# Nanobody design against a Bacteroidota DUF1330 domain-containing protein

Target, a DUF1330 domain-containing protein from Bacteroidota: MSIREMQNLIYQQGNFTFSDGRKDEGMVISRYNIKEARVEFYFIPAKNLLAFESARSHHDLEAHKKMGQLVDVQSIVTATTIH

Starting nanobody (numbered sequentially, not by an antibody scheme): QVQLQESGGGLVQAGGSLTLSCAVSGLTSDVLRNGWFRQAPGKEREFVAAINWFDGSTYYTDSVKGRFTISRDNAKNTVFLQMNSLKPEDTAVYYCAAAVYFVPPGSVGARLYDYWGQGTQVTVSS

Computed backbone of the complex, before any changes:
Amino acid sequence: MSIREMQNLIYQQGNFTFSDGRKDEGMVISRYNIKEARVEFYFIPAKNLLAFESARSHHDLEAHKKMGQLVDVQSIVTATTIH
Amino acid sequence: QVQLQESGGGLVQAGGSLTLSCAVSGLTSDVLRNGWFRQAPGKEREFVAAINWFDGSTYYTDSVKGRFTISRDNAKNTVFLQMNSLKPEDTAVYYCAAAVYFVPPGSVGARLYDYWGQGTQVTVSS
């Protein structure tokens, strides 16, 4: 999946399929890494979404690293949004 | 770690103009999107406008398109909302907001924003 395609799916809960065959429900979020001068994408599994939003509401700027994993957008094969 | 302070609100006649300012301080390099929301008495807080840091793109709710302009001065860490052709329906408390995660361009949800100012009153008399 391209970065442009992923930008339309960020912060939306869905079912994701990865290039290694893994399937999981969750959400992709994106941050800018100032030190590395690049956009980074994190996958937050559905089971961690409440904890992620709670940590975020308390201004924990590391919430995405605690509750999710850095992902390569090209490793995401399909994504289907859900409500 | 990000503080927002609105200014420039006030009383204005219908058809008039106001410019709202939002001073952004703290870890300002973490801010990826700025937005303006407004809340009239007895209503939910509604999206007005947003500006994305990455590409400078802007997005507006339909009722303000062509009348309001959001902008950002990176040197001053200040976000502006230029409001022209004001209507009584624009009367509200206006809130500046900041998101530290990328937000889809058309997203209007207040929960997508991490930091909020205290609000500034705009009153448009007929």

Binding was never measured; all structures and outcomes described here were computed predictions.

1. The Y101V mutant, altered in the binder's CDR3, was expected to bind less tightly than the starting design, which served as the reference (the best design so far). Y101 had lain against target I29, R31, F52, R56 and H64 and formed a hydrogen bond with H64. The mutant could not be placed reliably on the target. Valine probably lacked the reach to fill this site, and it offered no hydroxyl.

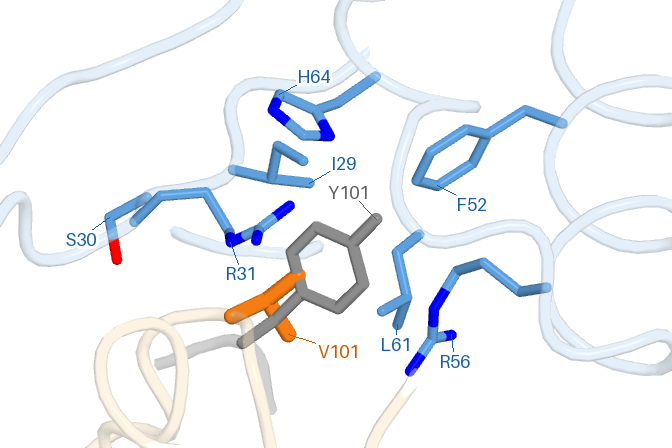
Binder Y101V among target I29, S30, R31, F52, R56, L61 and H64, with the old side chain gray, the new one orange and target residues blue. In every panel, a dashed line is a polar contact in that particular model; the text goes by what most predictions agree on, which may be fewer bonds.

2. With L27I in CDR1 and Y101L in CDR3, binding was expected to decrease relative to the reference. Binder L27 had only grazed target L61, whereas Y101 had been central to the interface, and no dependable binding mode emerged for the mutant. Losing the tyrosine's ring and hydroxyl seemed the likelier cause, although the two replacements were not tested separately.

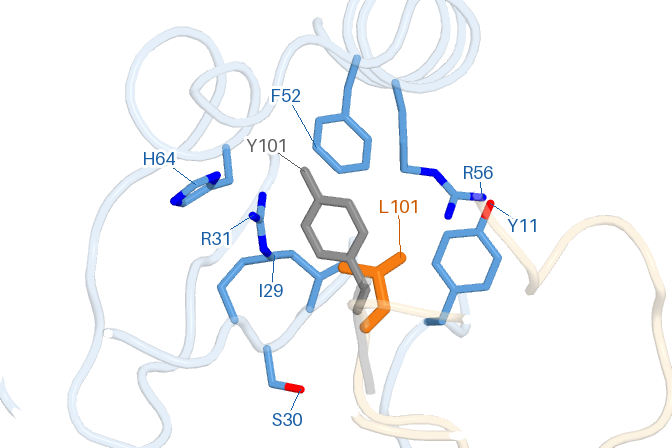
Binder Y101L with target Y11, I29, S30, R31, F52, R56 and H64.

3. Given Y115W in CDR3, the binder was predicted to bind worse than the reference. Y115 had rested against target H59. The mutant's position on the target was uncertain, so the contacts did not explain why a larger aromatic ring fared worse in this sequence.

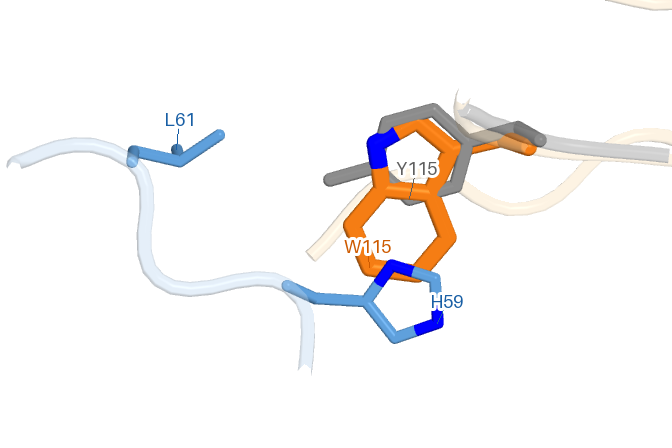
Binder Y115W beside target H59 and L61.

4. For D114T in CDR3, the predicted outcome was a loss of affinity. Binder D114 had formed a salt bridge with R56, on a target helix. No trustworthy complex was obtained, but a neutral threonine could not have kept the charge pairing, which plausibly accounted for the loss.

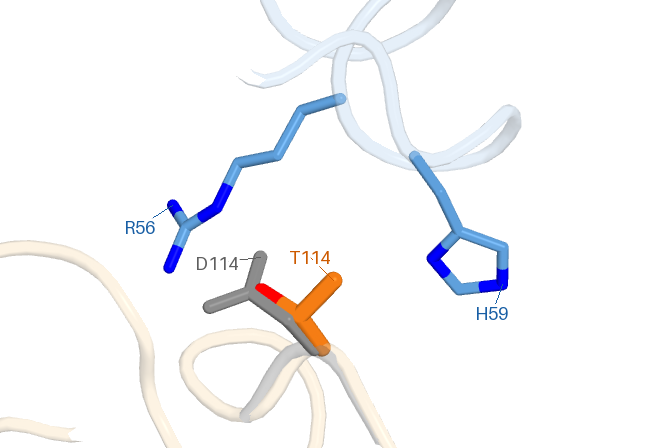
Binder D114T, laid onto the reference's pose, with target R56 and H59.

5. The CDR3 replacement L112I was predicted to be affinity-lowering. Binder L112 had leaned on target Y11 while its backbone hydrogen-bonded to target R56. Isoleucine, equally hydrophobic but branched closer to the backbone, may have fitted Y11 less well or disturbed the loop. The modelled complex was too uncertain to tell.

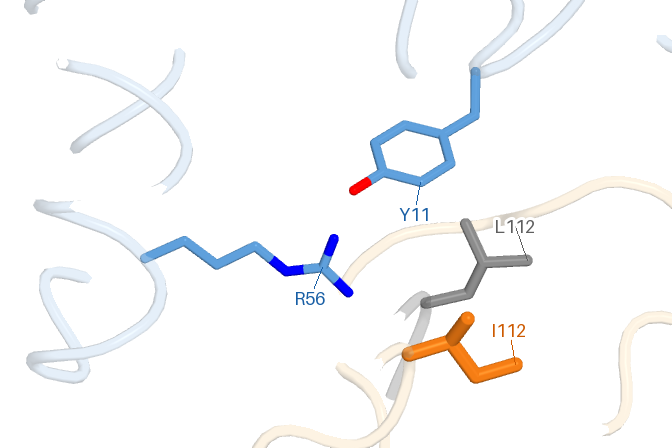
Binder L112I with target Y11 and R56.

6. With Y101F and L112V together in CDR3, the complex was predicted to weaken, and its geometry was left unresolved. Phenylalanine lacked the hydroxyl for the hydrogen bond to target H64, and valine had less reach than leucine toward target Y11. Either replacement could have been responsible.

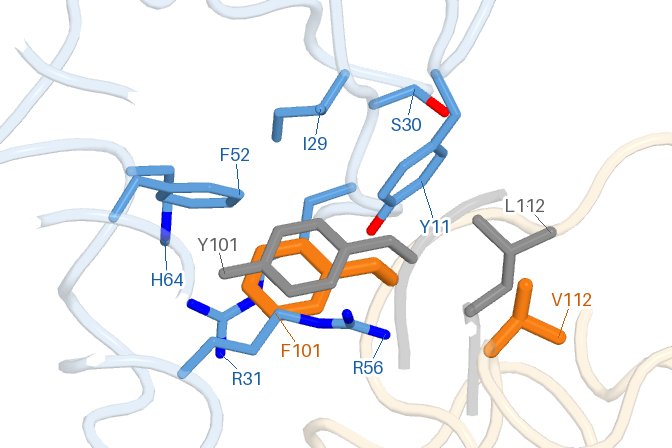
Binder Y101F and L112V with target Y11, I29, S30, R31, F52, R56 and H64.

7. The V103P mutant, also in CDR3, was expected to bind less tightly than the reference. V103 had made only marginal contact with target I10, and the mutant had no reliable placement. Proline restricts the backbone and removes its amide hydrogen, so it may have disturbed the neighbouring binder F102, whose main chain hydrogen-bonded to that of target S30.

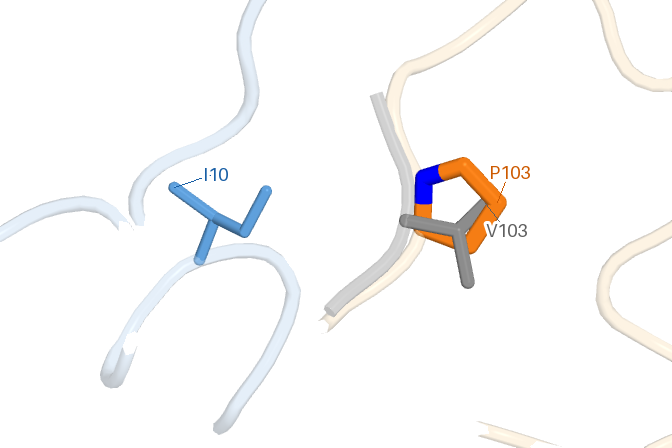
Binder V103P beside target I10.

8. Once F54L in CDR2 and V100D in CDR3 were introduced, binding was expected to decrease. Binder F54 had just brushed target V39, while V100 had touched target L61 and made a backbone hydrogen bond to target R31. The new contacts could not be established. A carboxylate beside the hydrophobic L61 was a plausible cost, but its effect could not be separated from that of F54L.

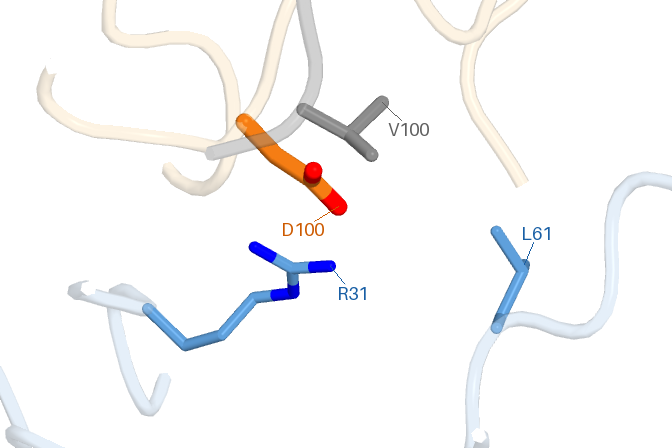
Binder V100D with target R31 and L61.

9. Given L32I in CDR1, the binder was predicted to bind better, and this mutant became the reference. Binder L32 had sat against target R31 and Y32, whereas I32 only skimmed Y32. Binder R111 gained contact with target Y11, while binder W53 lost its contact with Y32 and V100 lost its backbone hydrogen bond to R31. These shifts suggested a small resettling of the loops but did not clearly explain the gain.

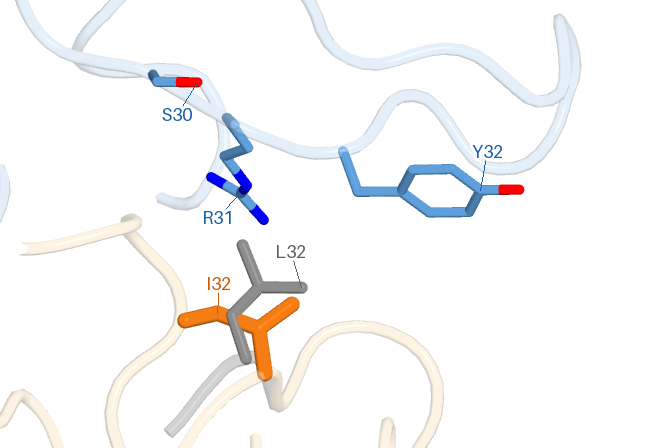
Binder L32I with target S30, R31 and Y32.

10. For Y101F alone, the predicted outcome was a large loss of affinity against the new reference. Phenylalanine retained the ring that had lain among target I29, R31, F52, R56 and H64, yet no convincing binding mode was found. The result pointed to the hydroxyl, perhaps through its hydrogen bond to H64 or its general fit to a partly polar site.

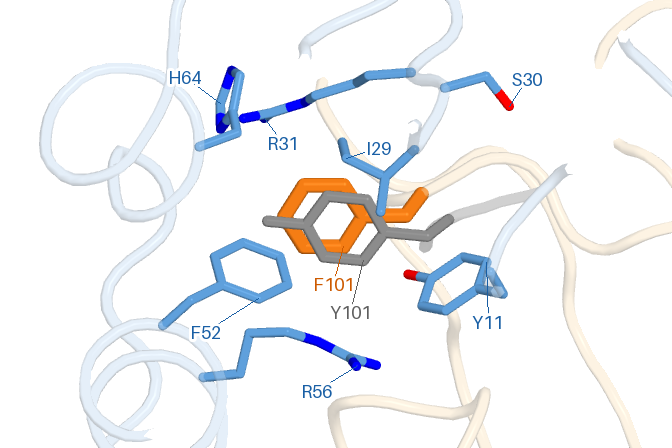
Binder Y101F with target Y11, I29, S30, R31, F52, R56 and H64.

11. The CDR3 pair P104M and Y115F was predicted to be strongly affinity-lowering. Binder P104 had contacted target I10, and Y115 target H59; where their replacements would sit remained unclear. Methionine may have loosened a loop that proline had held in shape, although loss of the hydroxyl at 115 could also have contributed.

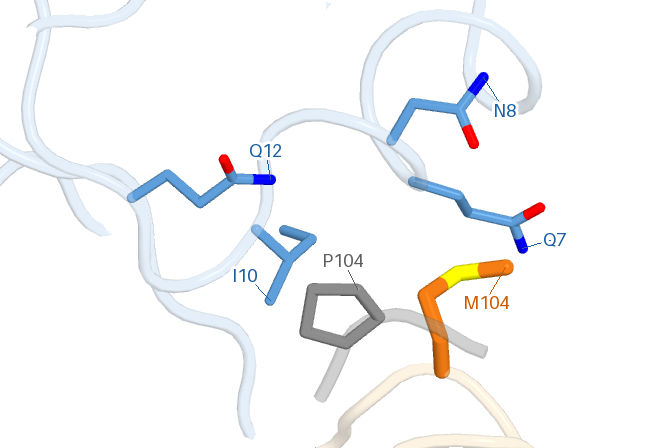
Binder P104M with target Q7, N8, I10 and Q12.

12. With F102Y and Y115F in CDR3, the complex was predicted to weaken. Binder F102 had paired its backbone with target S30 and laid its ring against S30, R31, Y32 and V39, while Y115 had met target H59. One ring gained a hydroxyl and the other lost one. With no reliable structure and neither replacement tested alone, the cause stayed open.

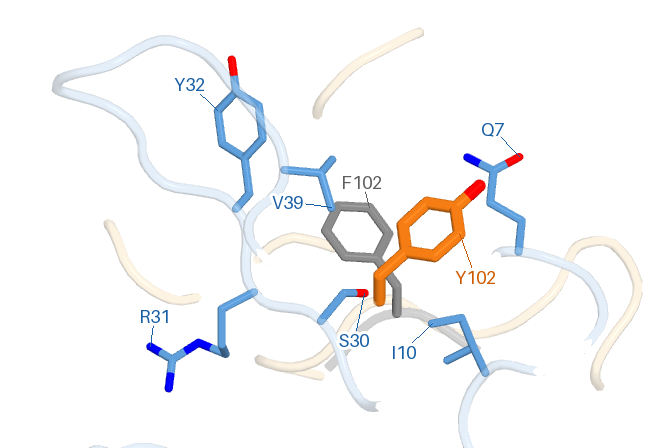
Binder F102Y with target Q7, I10, S30, R31, Y32 and V39.

13. The Y115W mutant, now made alongside I32, was expected to bind more tightly than the reference and took its place. W115 lay against target H59 as tyrosine had, possibly offering it a broader aromatic face, although binder Y101 lost its hydrogen bond to target H64. The same replacement had fared worse in mutant 3, which differed only in having L32. Its predicted effect thus depended on the background, for reasons the contacts did not reveal.

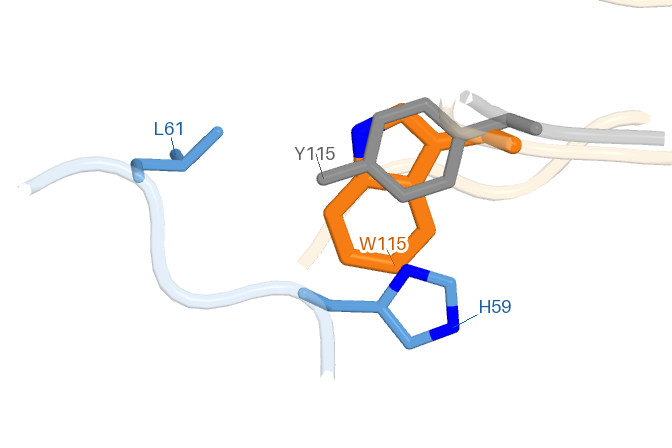
Binder Y115W with target H59 and L61.

14. Once F102L and R111D were introduced into CDR3, binding was expected to fall sharply relative to the reference. Binder L102 kept the main-chain hydrogen bond to target S30 and contact with S30 and V39, but no longer lay against R31 and Y32. Binder R111 had touched and hydrogen-bonded to target Y11, whereas D111 merely grazed target R56 without forming a salt bridge. Both losses could have mattered.

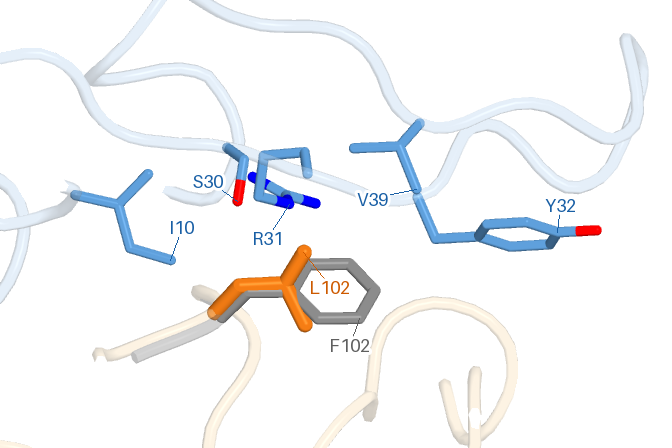
Binder F102L with target I10, S30, R31, Y32 and V39.

15. Given D30R in CDR1, the binder was predicted to bind worse. D30 had formed a salt bridge with target R31, and arginine put a positive charge near that same residue. Binder R30 found a new salt bridge with target E62, and binder V100 gained contact with target L61, but these apparently did not offset exchanging attraction for repulsion at R31.

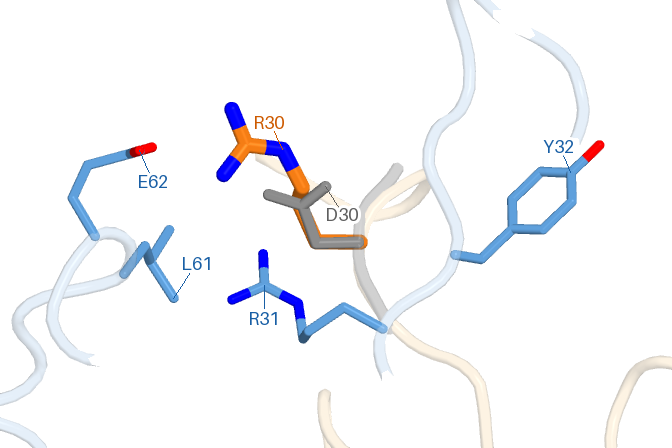
Binder D30R with target R31, Y32, L61 and E62.

16. For F102S, the predicted outcome was a large loss of affinity. Serine kept the backbone pairing with target S30 and added a hydrogen bond to it, but gave up the ring's packing against S30, R31, Y32 and V39. Binder I32 and F54 gained contact with Y32 and V39 respectively, and V100 regained its backbone hydrogen bond to R31, while binder R111 lost its hydrogen bond to target Y11. Hydrogen bonding at 102 seemed a poor substitute for covering this strand surface with a large nonpolar side chain.

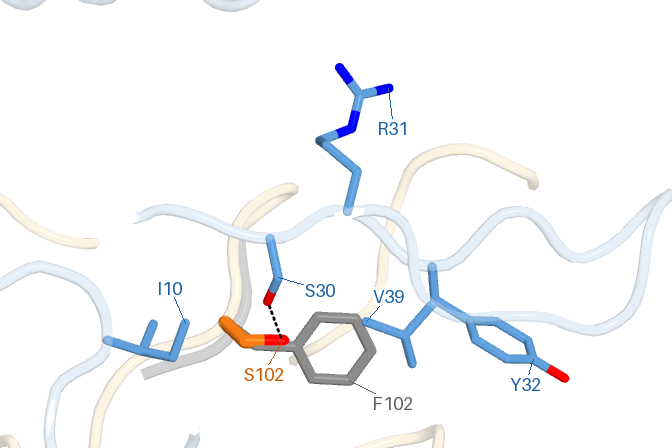
Binder F102S with target I10, S30, R31, Y32 and V39.

17. The CDR3 pair V100F and L112Y was predicted to be affinity-enhancing, and both replacements were carried forward. Binder V100 had contacted target R31, whereas F100 also reached L61 and H64; Y112 stayed against target Y11. Binder Y101 and P104 gained contact with Y11, and Y101 recovered its hydrogen bond to H64. The salt bridge from binder D30 to R31 and the hydrogen bond from binder R111 to Y11 were lost. Broader aromatic packing probably outweighed these losses, though neither replacement could be credited alone.

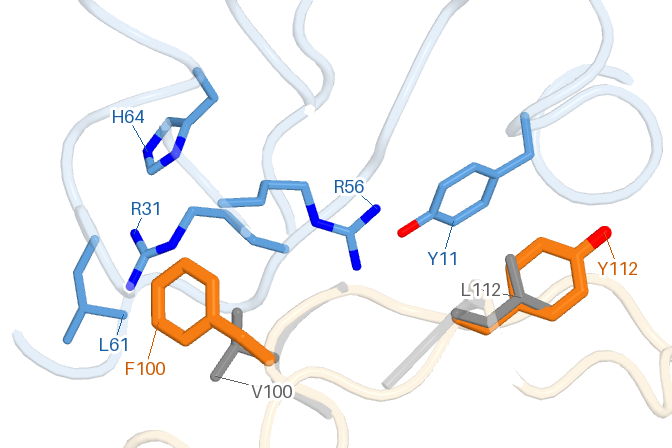
Binder V100F and L112Y with target Y11, R31, R56, L61 and H64.

18. Owing to P104L in CDR3, the complex was predicted to weaken greatly, and the reference was kept. P104 had nestled against target I10 and Y11, whereas leucine met target N8 and Q12 instead. Binder D30 regained its salt bridge with target R31. That apparently did not make up for moving a hydrophobic side chain to polar neighbours, or for losing proline's rigidity.

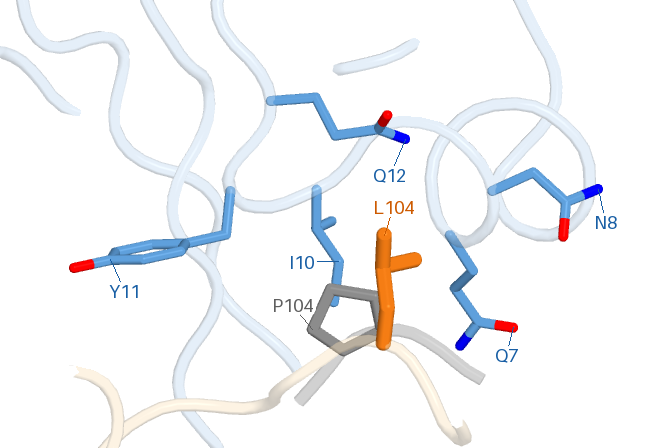
Binder P104L with target Q7, N8, I10, Y11 and Q12.

The best design overall was mutant 17, which carried L32I, V100F, L112Y and Y115W. It was predicted to bind far better than the starting nanobody, although its interface was modelled with only moderate confidence.

Final sequence: QVQLQESGGGLVQAGGSLTLSCAVSGLTSDVIRNGWFRQAPGKEREFVAAINWFDGSTYYTDSVKGRFTISRDNAKNTVFLQMNSLKPEDTAVYYCAAAFYFVPPGSVGARYYDWWGQGTQVTVSS

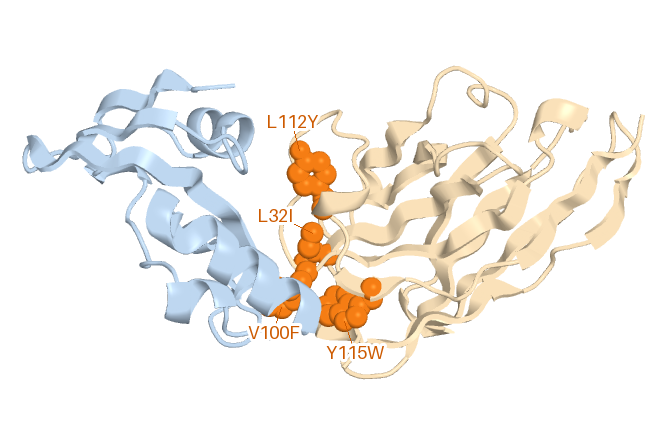
The whole final complex, with the target pale blue, the binder pale orange and the side chains that differ from the start as orange spheres.

Against this target, the predictions favored an interface carried by an aromatic-rich CDR3. Its core was binder Y101, which lay among target Y11, I29, R31, F52, R56 and H64 and hydrogen-bonded to H64, and binder F102, which paired with the backbone of target S30 and covered R31, Y32 and V39. Proline was preferred at binder position 104, against target I10 and Y11, and aspartate at 114, opposite target R56.

Large rings were favored around that core. Binder F100 spanned target R31, L61 and H64, and binder Y112 met target Y11, though these two were supported only as a pair. Binder W115 lay against target H59 and L61 and hydrogen-bonded to H59, but was favored only once CDR1 carried I32. From CDR2, F54 added contact with target Y32.

The predictions argued against shrinking binder Y101 or removing its hydroxyl, and against a small polar residue at 102, proline at 103, leucine at 104, isoleucine at 112 and threonine at 114. They also disfavored a positive charge at binder position 30, near target R31, even though the final design did without a salt bridge there.